# Substitutions in an antibody Fv directed at a DUF2141 domain

The starting design was an antibody Fv that could not be placed reliably on its target, a DUF2141 domain-containing protein from Pseudomonadota. All structures and effects described here were predicted, and none was measured.

Target sequence: MVMFKVAMGLMSAGALFASFPAFAHGQEISNDLDRCGASAKGPAVLVDVRGFAAPTGNVRVQSYPATKSAWLAKGAWLNRIDTTVRPSGGGMRFCVPVPEPGRYAIAVRHDRDGNGKTDISRDGGGFSNNPSISIFNLGKPSVQKAAVNVGPGVTRLTIKLQYM

Starting design: VH: QVQLVQSGAEVKKPGASVKVSCKASGYIFTAGYINWVRQAPGQGLEWMGDIDANDGNTQYDKKFQGRVTMTRDTSISTAYMELSRLRSDDTAVYYCARELIILMKPLSMDVWGQGTTVTVSS VL: DIQMTQSPSFLSASVGDRVTITCRASQGIRNDLAWYQQKPEKAPKRLIYAANNLQSGVPSRFSGSGSGTEFTLTISSLQPEDFATYYCQQNDDNPGTFGQGTKLEIK

Modelled complex:
């Protein structure tokens, strides 16, 4: 008892790719580590963030398509995890799903001042593949240096925070 | 010292185009964004769009999409904003402003050009 | 788009007064909020960035507070040179929208 769903109606213009998945806007997500566990069901990056200068403040993890146009651009991040810094065993782990296997880059920011004030001169940052940050690049390395390949399963990487 | 110096005032007729320049000095031009903000007489500030000085990528407010083009020339540290099909309600002061990004955080517009008055009259 | 609403739109005050201007966002913007001062026929000048960070060279009588959707600019003791129009702006998402402004006049 399988129903045949052949649509005989002709939709000339509007039918074309209205079903395109819209991923043009970022999503704020929780840090669900179970989605990067041994039985994970889709592409994701398990990010081990290390080198917190203080056990306070907030940490932000963002994923980007590994393209020059998207890298670190306002509004071009795919997923964003914002949470309170609570290091364990020298770091924090984050599970960052991606929509499909491909090339991505991960950025991490530690906003050290947990009392509601921001001291940008004391904040930390880090990127996939751990490219150097400096005053000369203002914490914006090239996407070529940060890009990683993400397969159909869980890709693991370590990001070491740097402070300027 | 960090400076943004804009081109001079323009008087245009409806239907024409205007191109405003913004020359940067005193910092690494490719390190941040140049924003364009306008202000009609007696009105508030209106964000028009920005350009990443490093790669030339732009984002425009939908109000201006299709009429505005923002470009830059890294060899002379200069950004440009061109607005086409001008109308009388495009009469405004047009500002360029630098926005640095430090550790993934845009820091808002810390250095502004002096402004360029564009008058559109029939 | 994120709408930014300032109050009051106009404020009359005397030198020495404590002045408070508020800004509300139509959705959470974390601390991605700046305050600008603009005097007649001049470009805006940034006073505060990231909600509560004072721009270098801005007098300490200016302070910012707030997070999420509600933000405040405070001038602790108004000076003659502080009479201007004040704008908030969010830069959490594009378009980077401004509040409508608060004109501060001498009483």
């Amino acid at each position: 008892m399988v129903m045949f769903k052949v649509a005989m109606g002709l939709m000339s213009a509007g039918a074309l790719f209205a079903s395109f998945p819209a991923f043009a806007h970022g999503q704020e997500i929780s840090n669900d580590l179970d989605r990067c566990g041994a039985s994970a069901k889709g592409p994701a990056v398990l990010v081990d963030v290390r080198g917190f200068a203080a056990p306070t403040g907030n940490v932000r993890v963002q994923s980007y398509p590994a393209t020059k146009s998207a890298w670190l651009a306002k509004g071009a991040w795919l997923n964003r995890i914002d949470t309170t810094v609570r290091p364990s065993g020298g770091g924090m782990r984050f599970c960052v799903p991606v929509p499909e296997p491909g090339r991505y880059a991960i950025a991490v920011r530690h906003d050290r001042d947990g009392n509601g004030k921001t001291d940008i001169s004391r904040d930390g940052g880090g990127f996939s593949n751990n490219p150097s940050i400096s005053i000369f690049n203002l914490g914006k390395p090239s996407v070529q240096k940060a890009a990683v390949n993400v397969g159909p399963g869980v890709t693991r990487l370590t990001i070491k925070l740097q402070y300027m | 010292q960090v400076q943004l110096v804009q081109s001079g005032a323009e008087v245009k007729k409806p239907g024409a185009s205007v191109k405003v320049s913004c020359k940067a000095s005193g910092y690494i031009f490719t390190a941040g964004y140049i924003n364009w903000v306008r202000q009609a007489p007696g009105q508030g500030l209106e964000w028009m769009g920005d350009i990443d000085a490093n790669d030339g990528n732009t984002q425009y407010d939908k109000k201006f999409q299709g009429r505005v083009t923002m470009t830059r020339d890294t060899s002379i540290s200069t950004a440009y904003m061109e607005l086409s099909r001008l109308r009388s309600d495009d009469t405004a002061v047009y500002y360029c402003a630098r926005e640095l990004i430090i550790l993934m955080k845009p820091l808002s517009m810390d250095v502004w050009g002096q402004g360029t008055t564009v008058t559109v009259s029939s | 788009d994120i709408q930014m609403t300032q109050s009051p739109s106009f404020l009359s005050a005397s030198v020495g007064d404590r002045v408070t201007i508020t800004c509300r966002a139509s959705q959470g913007i974390r601390n991605d909020l700046a305050w600008y001062q603009q005097k007649p026929e001049k470009a805006p000048k940034r006073l505060i960035y990231a909600a509560n960070n004072l721009q270098s060279g801005v007098p300490s009588r200016f302070s910012g507070s707030g997070s999420g959707t509600e933000f405040t600019l405070t001038i602790s003791s108004l000076q003659p040179e502080d009479f201007a129009t004040y704008y908030c702006q969010q830069n959490d998402d594009n378009p980077g929208t401004f509040g409508q402004g608060t004109k501060l006049e001498i009483k």

Residues were numbered sequentially along each chain, without an antibody numbering scheme. Each variant was compared with its parent, the best design up to that round.

## Round 1

Heavy-chain p.Asn35Asp (CDR-H1), p.Asp55Ala (CDR-H2), p.Leu100Asp and p.Ile102Leu (both CDR-H3) replaced residues whose contacts were unknown. With these in place, the binder was predicted to underperform the parent. Its placement remained uncertain, leaving the loss unexplained.

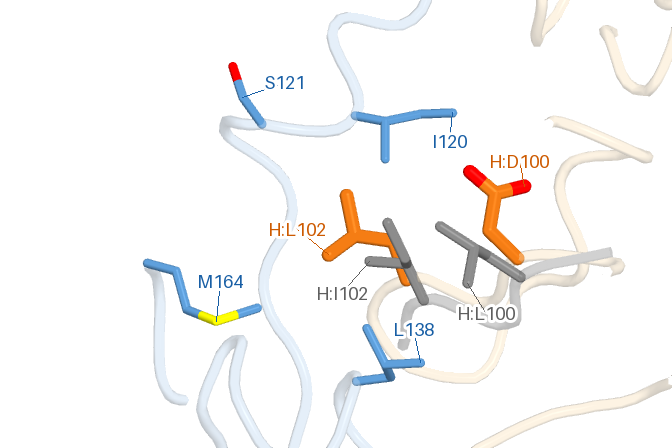
Heavy-chain p.Ile102Leu and p.Leu100Asp, with old side chains in gray, new ones in orange, and target Ile120, Ser121, Leu138 and Met164 in blue. Each close-up shows one of several predicted models, with close polar atoms joined by dashes; only those that persist from model to model count as bonds in the text.

## Round 2

Heavy-chain p.Asp55Glu and p.Leu107Ser (CDR-H3) were combined with light-chain p.Asn52Asp (CDR-L2) and p.Asn94Asp (CDR-L3). Under these substitutions, computed affinity moved downward. The set added negative charge and removed a hydrophobic side chain, but no dependable pose showed which mattered.

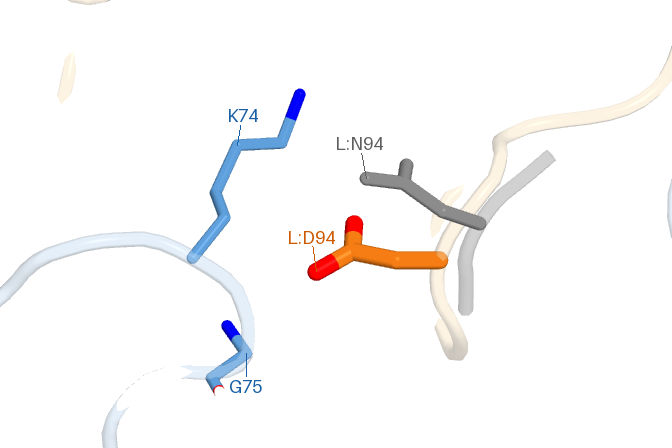
Light-chain p.Asn94Asp with target Lys74 and Gly75, the parent overlaid on the variant's pose.

## Round 3

Heavy-chain p.Glu99Thr and p.Ile102Phe in CDR-H3 accompanied light-chain p.Arg30Gly (CDR-L1) and p.Asn53Lys (CDR-L2). After these changes, the binder was expected to bind more loosely. Contacts again could not be assigned.

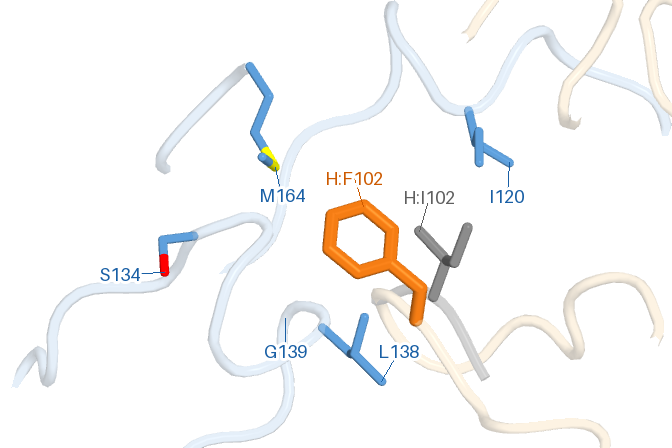
Heavy-chain p.Ile102Phe with target Ile120, Leu138 and Met164.

## Round 4

Heavy-chain p.Ile101Phe exchanged a branched CDR-H3 side chain for an aromatic one. Predicted affinity was essentially unchanged, and the parent was kept. The position seemed to tolerate either hydrophobic residue, although the pose was still unresolved.

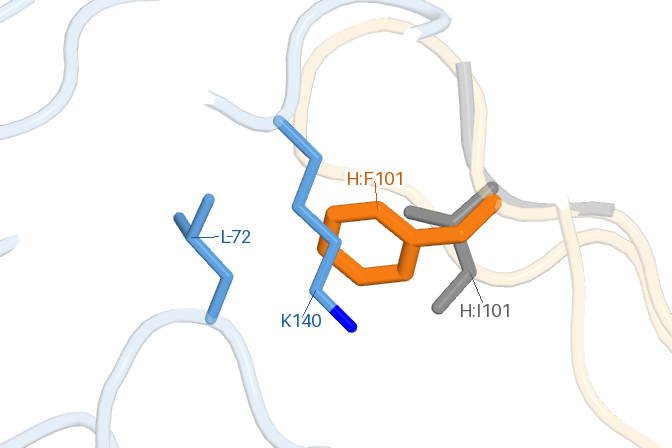
Heavy-chain p.Ile101Phe with target Leu72 and Lys140.

## Round 5

The heavy chain received p.Ala31Trp in CDR-H1 and p.Leu100Phe, p.Leu103Gln and p.Leu107Tyr in CDR-H3. With these in place, the modelled binder appeared to fall short of the parent. The added aromatic bulk brought no settled orientation.

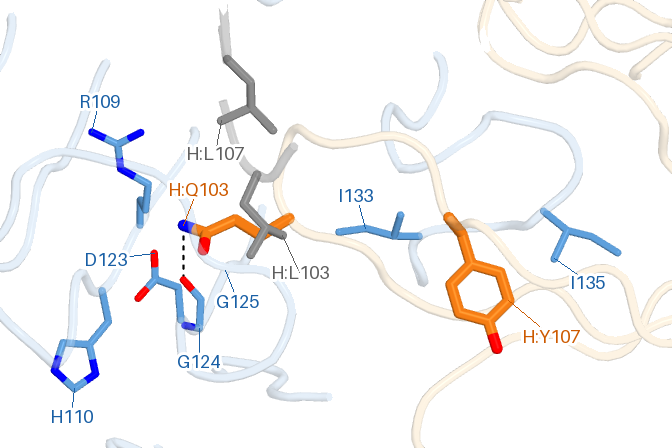
Heavy-chain p.Leu103Gln and p.Leu107Tyr with target Arg109, Asp123, Gly124 and Ile133.

## Round 6

Heavy-chain p.Glu99Trp, p.Ile102Tyr and p.Leu103Tyr placed large rings in CDR-H3, alongside light-chain p.Arg30Gln. Under this combination, predicted affinity declined. The complex was too uncertain to suggest a cause.

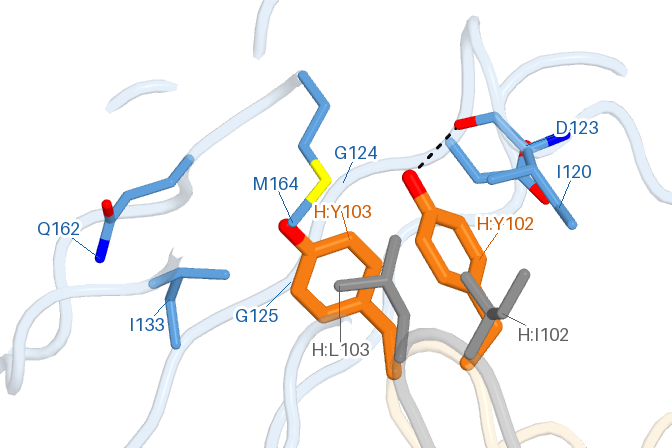
Heavy-chain p.Leu103Tyr and p.Ile102Tyr with target Ile120, Asp123, Ile133 and Met164.

## Round 7

Light-chain p.Arg30Asp reversed the charge of a CDR-L1 residue with no assignable partners. After this substitution, the binder was predicted to bind far more tightly, and it became the parent.

The Fv now adopted a well-defined pose, in which light-chain Asp30 formed a salt bridge with target Arg60. Arginine had probably been repelled by this basic site, whereas aspartate complemented it. Glycine and glutamine had also removed the positive charge but offered no salt bridge, and their own effects were obscured by accompanying substitutions.

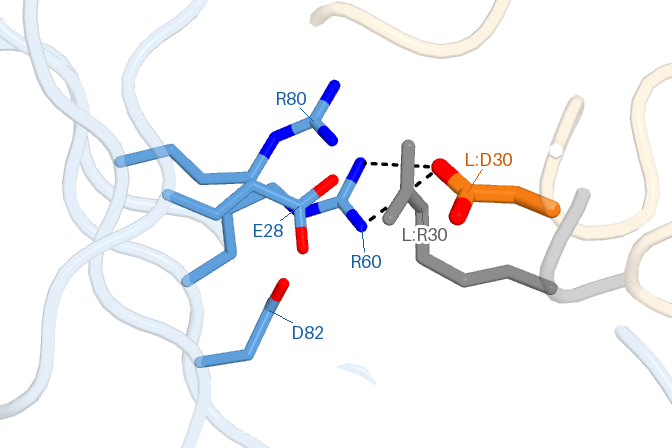
Light-chain p.Arg30Asp with target Glu28, Arg60, Arg80 and Asp82.

## Round 8

Light-chain p.Tyr49Ile altered a framework residue that only grazed target Ile120. With isoleucine in place, the binder was predicted to underperform the parent by a wide margin.

The new side chain packed against target Ile120, but heavy-chain Ile102 ceased to do so. Heavy-chain Tyr33 lost its hydrogen bond to target Lys140 as new contacts formed around target Lys74. The framework tyrosine may therefore have supported the arrangement of the binding loops.

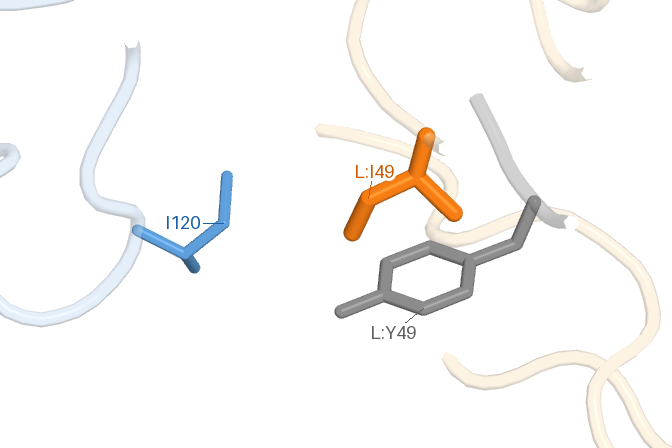
Light-chain p.Tyr49Ile with target Ile120.

## Round 9

Heavy-chain p.Lys105Glu reversed the charge of a CDR-H3 residue lying against target Arg109. Under this substitution, computed affinity dropped sharply.

The glutamate formed salt bridges with target Arg60 and Arg109. However, the backbone of heavy-chain Leu103 lost its hydrogen bond to target Arg109, and heavy-chain Met104 traded target Leu72 for Gln62 and Phe127. The new charge pairs possibly drew the loop out of a better fit.

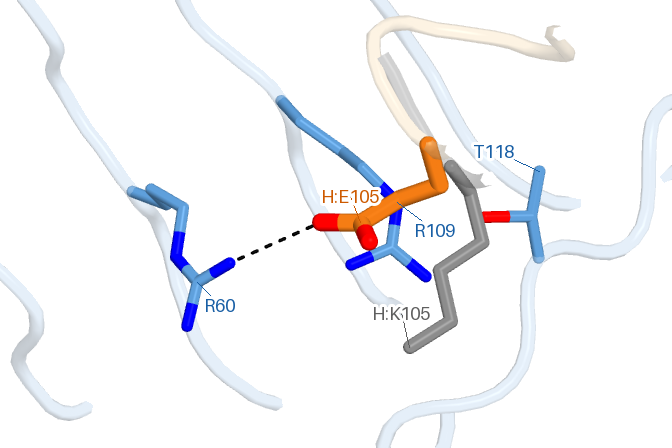
Heavy-chain p.Lys105Glu with target Arg60, Arg109 and Thr118.

## Round 10

Heavy-chain p.Gln59Arg (CDR-H2), p.Ile101Arg and p.Leu103Lys were combined with light-chain p.Asp92Gly (CDR-L3). Heavy-chain Leu103 had nestled against target Asp123, Gly124 and Met164, its backbone hydrogen-bonded to target Arg109 and Leu138. The others had made only glancing contacts around target Lys74.

After these changes, the binder was expected to bind much more loosely, and its pose was no longer dependable. Putting a charge at the leucine's packed site, and adding arginines near a lysine, were plausible but inseparable causes.

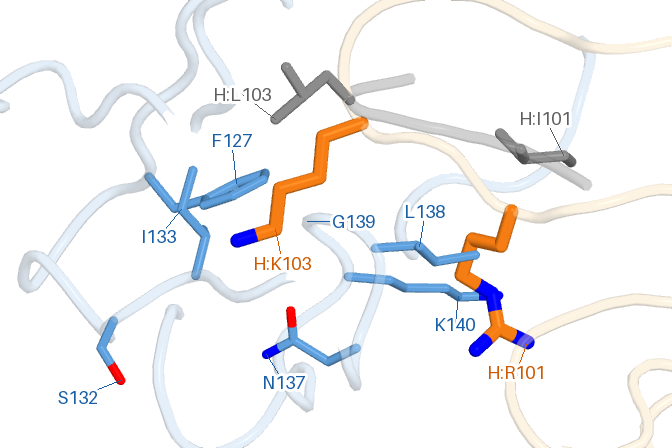
Heavy-chain p.Leu103Lys and p.Ile101Arg overlaid on the parent's pose, with target Phe127, Ile133, Leu138 and Lys140.

## Round 11

Heavy-chain p.Lys105Thr accompanied light-chain p.Asn52Ser, p.Asp93Ala (CDR-L3) and p.Asn94Tyr. The old residues had, respectively, rested on target Arg109, hydrogen-bonded to the target Gly116 backbone, brushed target Lys74 and Gly75, and packed against target Lys74. Predicted affinity was greatly reduced. No reliable pose remained from which to identify the substitution responsible.

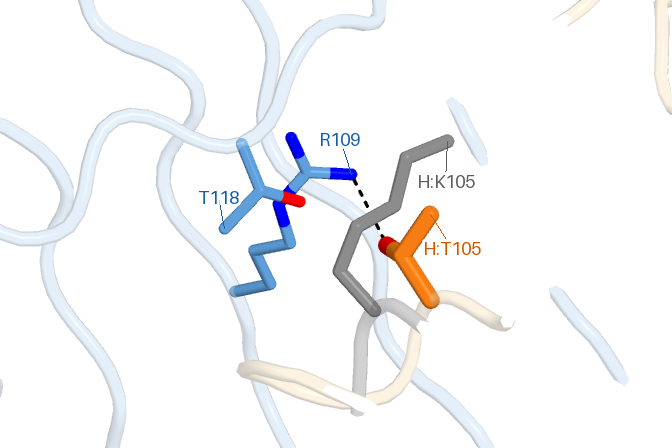
Heavy-chain p.Lys105Thr with target Arg109 and Thr118.

## Round 12

Heavy-chain p.Asn57Thr changed a CDR-H2 residue resting on target Ser69. With threonine in place, the binder was predicted to outbind the parent, and the substitution was carried forward. Threonine touched the same serine, so the contacts did not explain the gain.

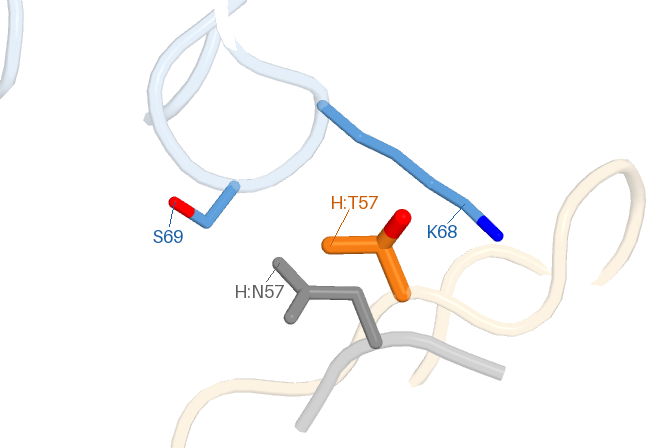
Heavy-chain p.Asn57Thr with target Lys68 and Ser69.

## Round 13

Heavy-chain p.Thr57Asn, p.Leu103Phe and p.Met104Phe were combined with light-chain p.Asn53Lys. Heavy-chain Thr57 had touched target Ser69, while the two CDR-H3 residues occupied a surface including target Leu72, Arg109, Phe127, Ile133 and Met164. Light-chain Asn53 had skimmed target Lys117 and Thr118. Under these substitutions, modelled affinity moved downward.

Both phenylalanines packed extensively, and light-chain Lys53 paired with target Asp113, but heavy-chain position 103 lost its backbone hydrogen bonds. Heavy-chain Leu100 and Ile102 also stopped packing against target Leu138. The rings may have displaced the loop, although undoing the previous substitution could have contributed.

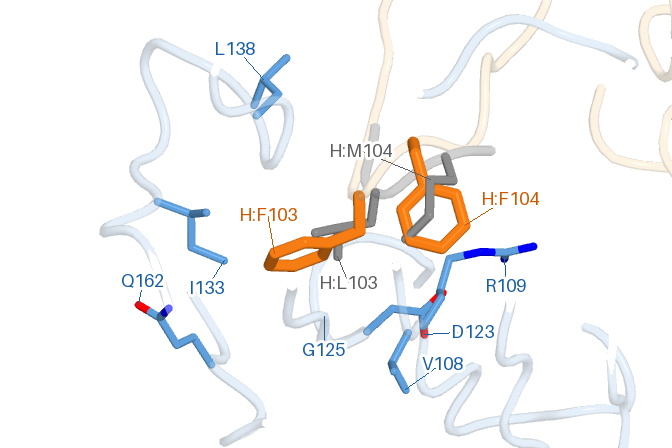
Heavy-chain p.Leu103Phe and p.Met104Phe with target Val108, Arg109, Asp123, Ile133 and Leu138.

## Round 14

Heavy-chain p.Asp55Lys replaced a residue that lay against target Lys68 and hydrogen-bonded to it through its own backbone. After this reversal of charge, the binder was predicted to bind far more loosely.

The new lysine bonded to the backbone of target Lys68 and Trp71, but the pose shifted. Heavy-chain Ile28, Ala31 and Tyr33 lost their respective contacts with target Phe136, Leu138 and Lys140. Repulsion from target Lys68 may have driven the movement.

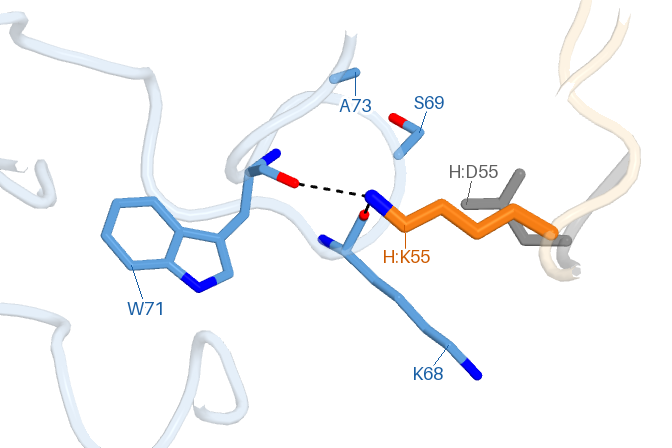
Heavy-chain p.Asp55Lys with target Lys68, Ser69, Trp71 and Ala73, the parent overlaid on the variant's pose.

## Round 15

Heavy-chain p.Ala31Ile was combined with light-chain p.Asn91Glu, p.Asp92Tyr and p.Asp93Ser in CDR-L3. The alanine had touched target Leu138, the asparagine backbone had hydrogen-bonded to target Lys74, and both aspartates had scarcely reached target Lys74 and Gly75. Predicted affinity improved, and this variant became the parent.

Light-chain Glu91 formed a salt bridge with target Lys74. Light-chain Tyr92 packed against target Trp77 and Arg80, hydrogen-bonded to target Glu28 and Arg80, and made a main-chain hydrogen bond with target Gly75. The other two positions kept their partners. The new charge pair and the tyrosine's reach were likely contributors, though neither was tested alone.

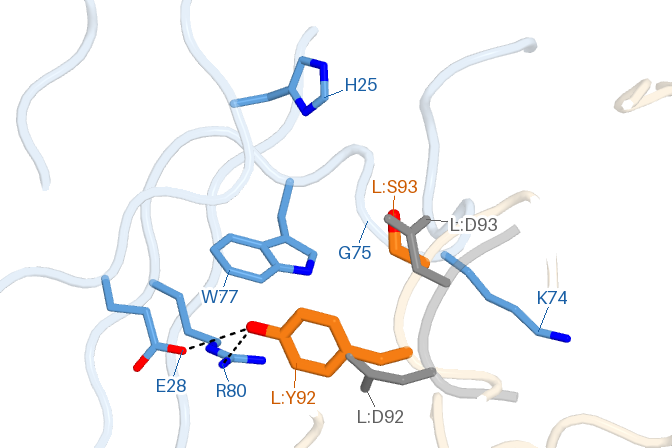
Light-chain p.Asp92Tyr and p.Asp93Ser with target Glu28, Lys74, Gly75, Trp77 and Arg80.

## Round 16

Heavy-chain p.Asp55Glu, p.Thr57Val and p.Lys105Leu accompanied light-chain p.Asn52Ser. The aspartate and threonine had rested against target Lys68. The lysine had lightly touched target Arg109 and Thr118, and the asparagine target Gly116 and Lys117. With these substitutions in place, the binder was predicted to fall far short of the parent.

Heavy-chain Glu55 gained a salt bridge to target Lys68, and the valine and leucine both found packing partners. However, heavy-chain Gln59, Leu103 and Met104 lost their respective contacts with target Ser69, Leu138 and Phe127. These losses may have outweighed the local gains.

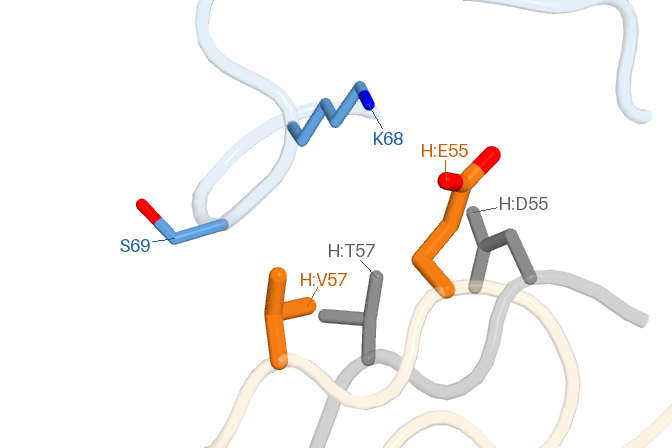
Heavy-chain p.Thr57Val and p.Asp55Glu with target Lys68 and Ser69.

## Final design and target preferences

The round 15 variant was the best overall, with predicted binding far above that of the start. It carried heavy-chain p.Ala31Ile and p.Asn57Thr, and light-chain p.Arg30Asp, p.Asn91Glu, p.Asp92Tyr and p.Asp93Ser.

Final design: VH: QVQLVQSGAEVKKPGASVKVSCKASGYIFTIGYINWVRQAPGQGLEWMGDIDANDGTTQYDKKFQGRVTMTRDTSISTAYMELSRLRSDDTAVYYCARELIILMKPLSMDVWGQGTTVTVSS VL: DIQMTQSPSFLSASVGDRVTITCRASQGIDNDLAWYQQKPEKAPKRLIYAANNLQSGVPSRFSGSGSGTEFTLTISSLQPEDFATYYCQQEYSNPGTFGQGTKLEIK

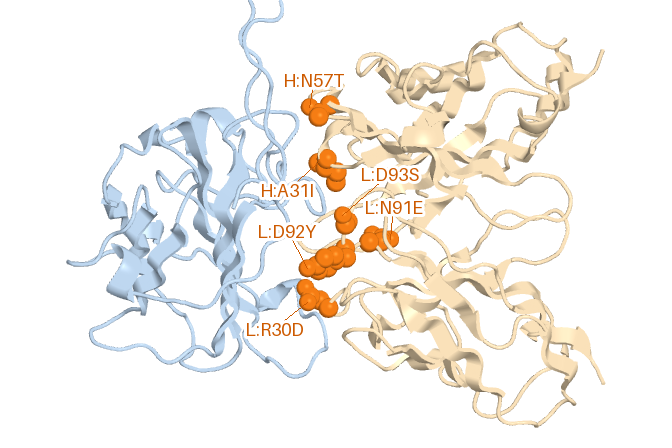
The whole final complex, with the target in pale blue, the binder in pale orange, and side chains differing from the start as orange spheres.

The predictions favored acidic residues facing several of the target's basic side chains. The clearest case was light-chain Asp30, which paired with target Arg60 and Arg80 despite lying near target Glu28. Heavy-chain Glu99 and light-chain Glu91 engaged target Lys74, while heavy-chain Asp52, assisted by Tyr33, held target Lys140.

They also favored a CDR-H3 with nonaromatic hydrophobic side chains. Heavy-chain Leu103 and Met104 lay on the target strands around Arg109 and Phe127, and heavy-chain Leu100, Ile102 and Leu107 together covered target Leu138 and Ile120. Around this core, the preferred design placed heavy-chain Asp55 and Thr57 beside target Lys68, and light-chain Tyr92 against target Trp77 and Arg80.

The predictions disfavored positive charge at light-chain position 30 or heavy-chain position 55, glutamate at heavy-chain position 105, and isoleucine in place of light-chain Tyr49. Aromatic or polar replacements for heavy-chain Leu103 also fared poorly, though they were tested only in combinations. A new salt bridge was not enough for a predicted gain when CDR-H3 lost backbone hydrogen bonding to the target.